# Shaping a nanobody interface against PatD

A glutamate on a helix near the end of the target sequence lies among tyrosines and aliphatic side chains, where two loops of a nanobody meet it. The target is the heterocyst frequency control protein PatD from Oscillatoriales, possibly a single domain of it.

Target sequence: MLPEIHRQHYQRLYELLERLRQIALPETIPDRATLSKALPEVWQFFQEKILSLPADELDRQTASRVQSYQIEMHKQLKLLDTDVMFLQASRQPATIQQRQAQLGDRIKTLMGYCEAVLGSEE

Starting nanobody: EVQLVESGGGLVEAGGSLRLSCVASGLTFEDYAMAWFRQVPGQEREFVSHIAAYSGRTYYADSVKGRFTISRDNAKNAMYLQMNELKPDDTAVYYCAAARGYVRGPSDPEKYAFWGQGTQVTVSS

Structure prediction before any mutation:
Amino acid sequence: MLPEIHRQHYQRLYELLERLRQIALPETIPDRATLSKALPEVWQFFQEKILSLPADELDRQTASRVQSYQIEMHKQLKLLDTDVMFLQASRQPATIQQRQAQLGDRIKTLMGYCEAVLGSEE
Amino acid sequence: EVQLVESGGGLVEAGGSLRLSCVASGLTFEDYAMAWFRQVPGQEREFVSHIAAYSGRTYYADSVKGRFTISRDNAKNAMYLQMNELKPDDTAVYYCAAARGYVRGPSDPEKYAFWGQGTQVTVSS
């Protein structure tokens, strides 16, 4: 079971990721300016509100599991930076759609990590 | 218009197996958590199983753990329930249910916005 403050922060990260995904949907023309603003906001929240969460409140098994997800989230966020960079450089419609799909898939992976940390029983 | 259509119900002897299907239309299936509930006339709906939208994590009622397996195939907009070692107590109408995104407390039927019409499962002794 997660403490309420941990739960609130992972729920918020999930919401930020969902908004980021909606900005870059493959069936839309990308809003590049909004995307450039939204990605740093996700990073800032992750660094200030997720990585800063005190682990000493968690039992050992939960702390280890949560730390593993934080490591994977961090790796995926770095790859998301690259996905956004490639999308922002793309000009051909087919390439734009391909980049939007790749970015969307990575965001869904990150949302799944949030789901896994939050669990279902709370 | 959102539609959830269950199939695969029927009559089976105790100890047998059935596989239920739920096909969804009118929604972006990959963004929905999915669940099975069941109901005996005169009783409240009972949670059976849940599968998360993005993580694919599964949850089961204690009465079905080890016998039932929930799965999903997002390419087919479909969810499934493999029911093994069926007992007369499993006799019910089985409903498919859907909720967008993350669901806290998946056993609560009020969390789900869309429901199917149900498919009858009858297990004879």

All structures here are predicted, and each outcome comes from comparing computed interface scores rather than from measurement. Numbering runs sequentially along each chain, without an antibody scheme.

The glutamate is target E115. In the starting design, binder Y54 and S55 in CDR2 hydrogen-bond to it, while Y102 in CDR3 rests against it. In CDR1, binder E30 forms salt bridges with target R21 and K108, and D31 forms another with R21. Each candidate carries substitutions made in the best design so far and is compared with that design.

## Y54H, Y102G and P106L

The modelled interface deteriorates sharply, and no reliable binding pose emerges. Before substitution, Y54 lies against target Y14, K108, M111 and E115. In CDR3, Y102 covers target Y14, E115 and L118, and P106 meets target S120. Shrinking one aromatic side chain and deleting another plausibly removes too much contact surface, although the three effects cannot be separated.

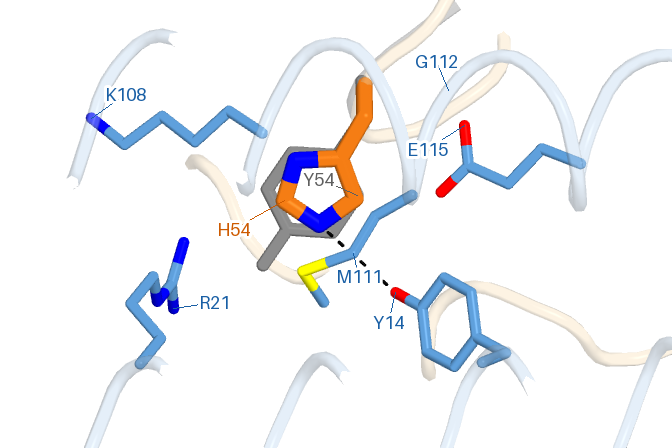
Y54H beside target Y14, R21, M111 and E115, with the old side chain gray, the new one orange and target residues blue. In every panel, a dashed line is a polar contact in that particular model; the text goes by what most predictions agree on, which may be fewer bonds.

## Y54H and Y59P

This CDR2 pair is far inferior by the score. H54 keeps the tyrosine's packing partners and backbone hydrogen bond to target E115, but loses the hydrogen bond to target R21, probably because histidine is shorter. P59 gives up the contact with target S120, and proline may also strain the backbone. Elsewhere, two new hydrogen bonds accompany several losses, including binder R57's contact with target A116.

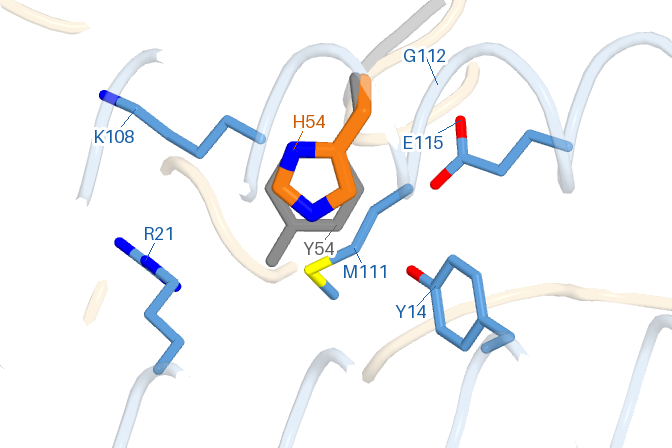
Y54H with target Y14, R21, K108, M111 and E115.

## S55K, R100N and G101M

The candidate scores far below the best design so far, and its placement becomes uncertain. S55 in CDR2 had hydrogen-bonded to target E115, while R100 in CDR3 had paired with target E18, a salt bridge that neutral asparagine cannot make. Methionine also adds bulk where G101 only grazed target Y14 and E115. Any of these changes could contribute.

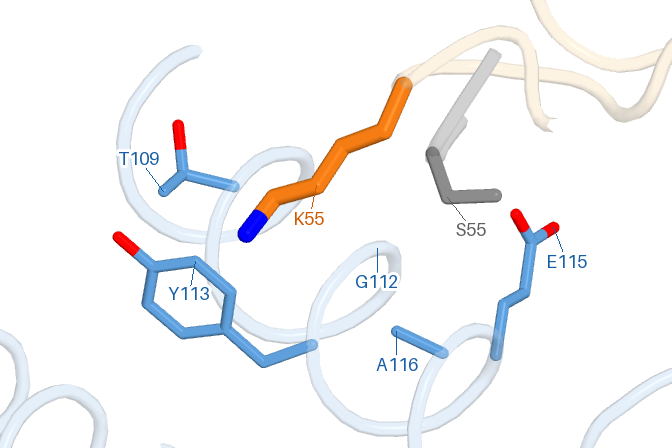
S55K, overlaid on the earlier design's pose, near target G112, E115 and A116.

## D31E and G101I

Here too the modelled interface deteriorates greatly, leaving no dependable pose. D31E preserves the charge that paired with target R21 but lengthens the side chain. G101I puts a branched residue into CDR3. Both candidates that replace this glycine fare poorly, suggesting a need for space or flexibility, though neither changes it alone.

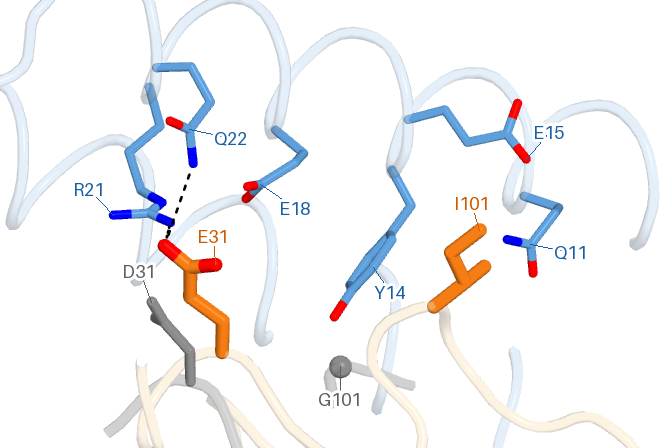
D31E and G101I with target Y14, E18, R21 and Q22.

## A53H

This single CDR2 substitution is markedly inferior by the score. Alanine only brushes target E115, whereas histidine hydrogen-bonds to both E115 and target Y14 and packs against the latter. However, neighboring binder Y54 loses its packing on those same residues. The histidine appears to displace a more valuable interaction, so a residue's new contacts must be weighed against what its neighbors lose.

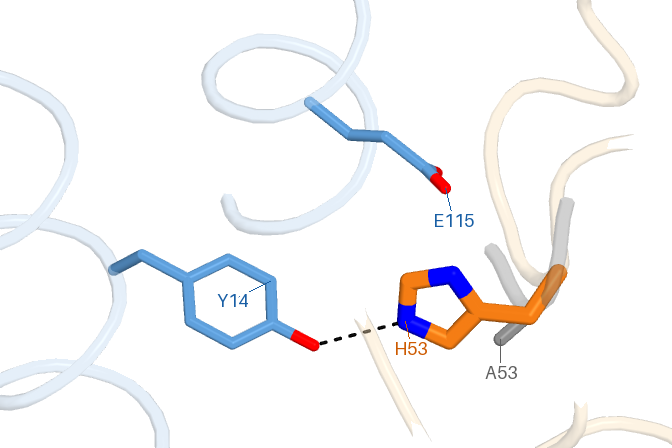
A53H beside target Y14 and E115.

## G105K and D108R

The modelled interface improves. G105 in CDR3 had scarcely reached target S120, but K105 lies along target E121 and E122. Binder R108 comes just within reach of E122, where the aspartate had no stable contact. Binder R104 also gains packing, a salt bridge and a backbone-to-backbone hydrogen bond with E121. A more positive loop plausibly suits this acidic tail, though neither substitution can claim the gain alone. Both are carried forward.

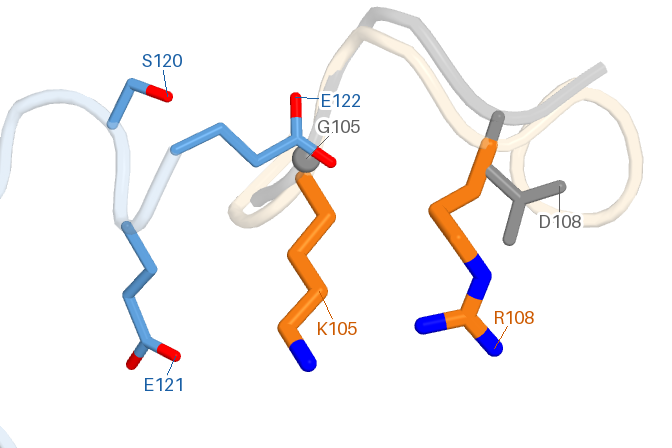
G105K and D108R alongside target S120, E121 and E122.

## R100W and Y102L

By the score, this CDR3 pair is much inferior to the new best design. Tryptophan hardly meets target E18, with which arginine formed a salt bridge. L102 retains the backbone hydrogen bond to target Y14 and packing on Y14 and E115. It loses the contact with target L118 and the hydrogen bonds to target R7 and the G119 backbone. Hydrophobic bulk seems a poor replacement for this combination of charge, reach and hydrogen bonding.

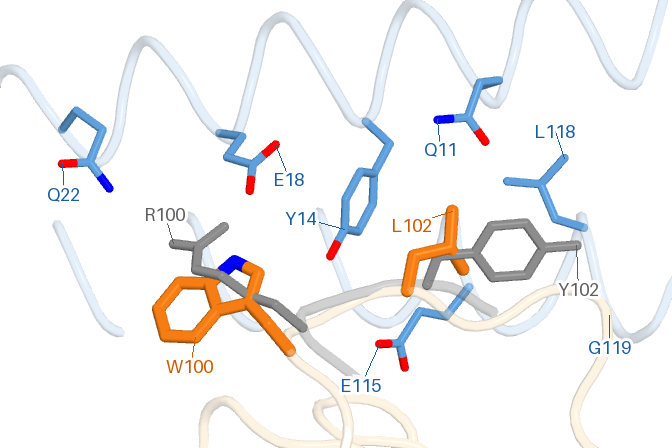
R100W and Y102L with target Y14, E18, E115, L118 and G119.

## E30N and Y54R

A large deterioration follows, and the model cannot place the nanobody with confidence. E30N removes the charge that paired with target K108. Y54R replaces a well-packed ring with a positive side chain near target R21 and K108. Together they probably make the binder less complementary to this basic patch.

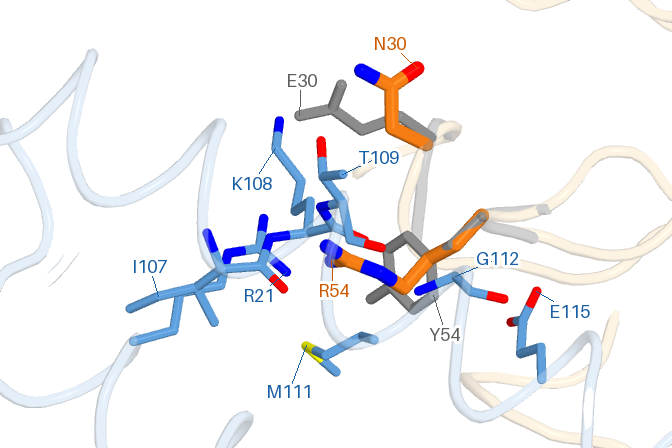
E30N and Y54R, superimposed on the earlier design's pose, near target R21, K108 and M111.

## E30I, S55Y and Y102F

This combination is also far inferior by the score and yields no trustworthy pose. Isoleucine cannot keep E30's salt bridge to target K108. Tyrosine replaces the small serine that hydrogen-bonded to target E115, and phenylalanine lacks the hydroxyl that Y102 offers for hydrogen bonding. The result does not show which change is costly.

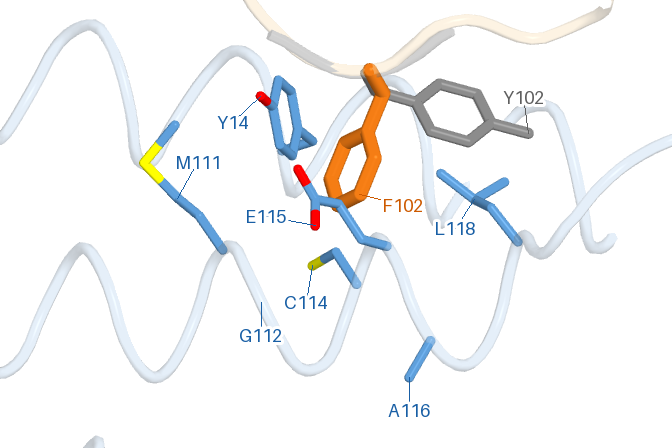
Y102F, placed on the earlier design's pose, among target Y14, E115 and L118.

## R57M

With this one CDR2 substitution, the modelled interface improves. Both arginine and methionine pack against target A116, but arginine also brings its positive charge close to target R65. Methionine keeps the nonpolar contact and presumably relieves the repulsion, so the gain needs no additional contact. M57 is carried forward.

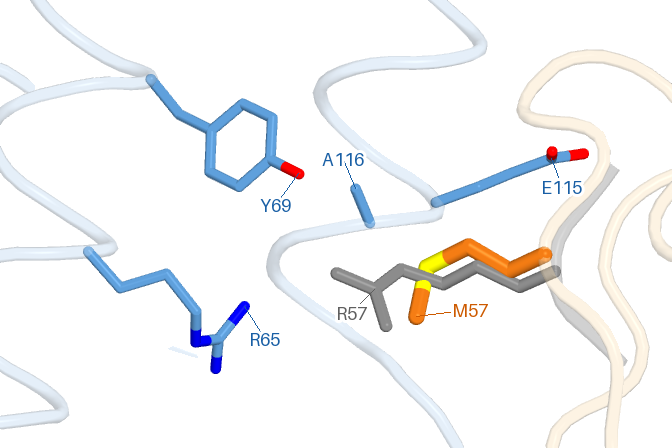
R57M near target R65 and A116.

## A52G, S55Y and R104S

The candidate is superior by the score. Y55 gives up serine's side-chain hydrogen bond to target E115 but keeps the backbone one and the contact with target G112. Its ring now also packs against target Y69, Y113 and A116, and it hydrogen-bonds to Y69. G52 loses alanine's marginal contact with E115. S104 forfeits the salt bridge to target E121 while retaining packing and the backbone hydrogen bond.

The broader contact of Y55 is an attractive explanation, but it is not isolated. S55Y also appeared in the poorly scoring combination with E30I and Y102F, so its surroundings evidently matter. All three substitutions are carried forward.

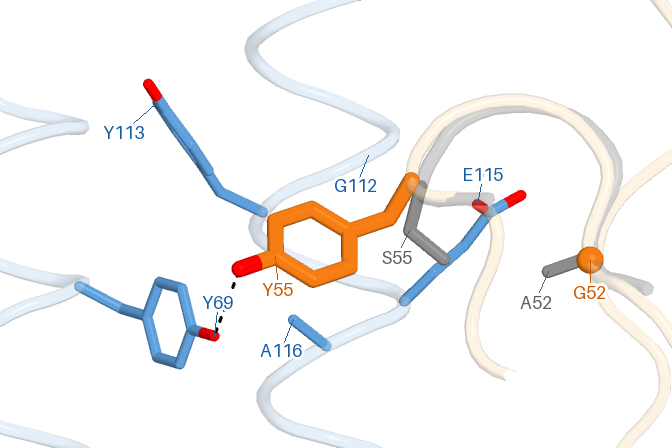
A52G and S55Y with target Y69, G112, Y113, E115 and A116.

## Y54E, Y55R and Y59N

The modelled interface deteriorates severely, with no convincing pose. Three CDR2 rings disappear together: Y54 and Y55 from the target's helical surface, and Y59 from target G119 and S120. Their polar replacements probably cannot cover the same area, and E54 would place a negative charge near target E115.

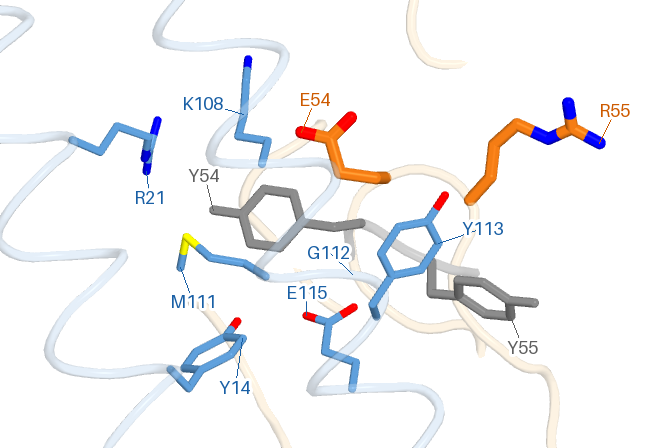
Y54E and Y55R, laid over the earlier design's pose, near target Y14, M111, Y113 and E115.

## D31G, S104L and R108G

The score falls steeply, and the binding pose is again unresolved. D31G removes a salt bridge to target R21, and R108G removes a positive charge near target E122. Leucine could in principle keep S104's backbone bond to target E121, but adds hydrophobic bulk in polar surroundings. Weaker electrostatic pairing at both ends of the site is a possible cause.

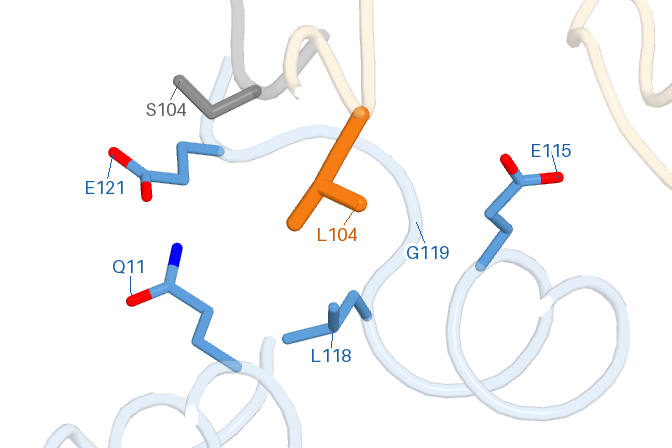
S104L, mapped onto the earlier design's pose, near target Q11, G119 and E121.

## Y59H

The modelled interface is essentially unchanged by the score. Histidine still touches target S120 but loses tyrosine's hydrogen bond to that residue's backbone and its packing on target G119. Meanwhile binder R108 gains a salt bridge to target E122, which may compensate. The best design so far keeps Y59.

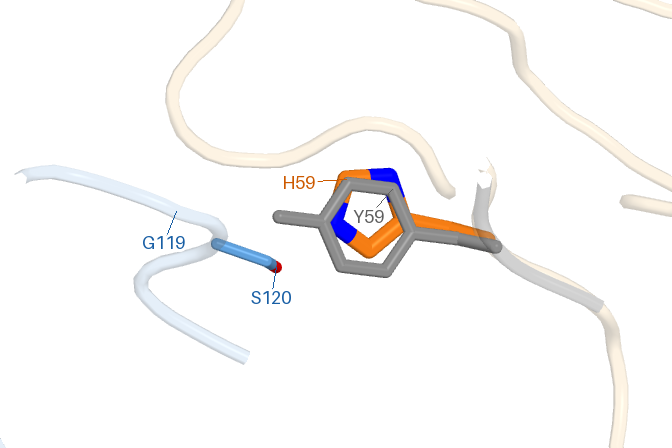
Y59H beside target G119 and S120.

## M57R, S104R and K105R

This candidate is greatly inferior by the score. R104 forms salt bridges with target E4 and E121, and R105 with E121, while R57 hydrogen-bonds to the backbone of target A116. Yet R57 again sits near target R65, R104 approaches target R7, and binder Y55 loses contact with target Y113. Repulsion and lost packing may outweigh the new bonds, although R57 and R104 both occurred in earlier best designs, so these contacts do not fully explain the size of the drop.

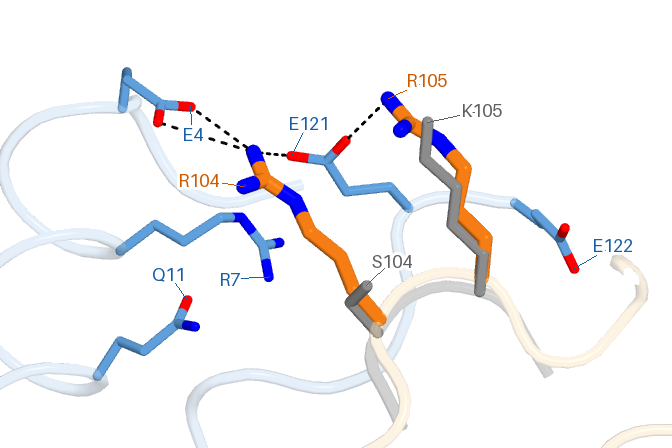
S104R and K105R among target E4, R7, E121 and E122.

## What PatD asks of a binder

The best design overall carries A52G, S55Y, R57M, R104S, G105K and D108R. Its interface is confidently predicted and far superior by the score to that of the starting design.

Its sequence: EVQLVESGGGLVEAGGSLRLSCVASGLTFEDYAMAWFRQVPGQEREFVSHIGAYYGMTYYADSVKGRFTISRDNAKNAMYLQMNELKPDDTAVYYCAAARGYVSKPSRPEKYAFWGQGTQVTVSS

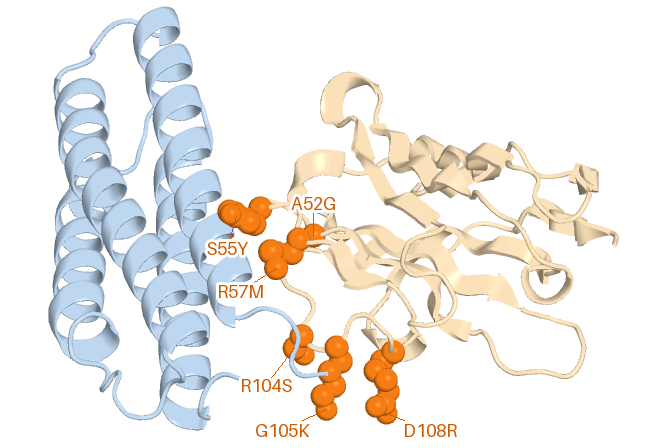
The final complex, with the target pale blue, the binder pale orange and side chains that differ from the start shown as orange spheres.

The predictions favor an aromatic core around target E115. Binder Y54 and Y102 both pack against target Y14 and E115, while Y55 reaches target Y69 and Y113. Binder position 59 accepts histidine as well as tyrosine.

Around this core, they favor matched charges: acidic binder residues 30 and 31 opposite target K108 and R21, R100 opposite target E18, and K105 and R108 near the acidic tail, where S104 makes a backbone hydrogen bond. Neutral methionine is preferred to arginine at binder position 57, near target R65.

The models disfavor histidine at binder position 53 and, in combination with other changes, bulk at 101, replacement of the core tyrosines, loss of the peripheral salt bridges, and arginines facing the target's own arginines. Only A53H, R57M and Y59H are tested alone, so the other preferences remain inferences from grouped substitutions.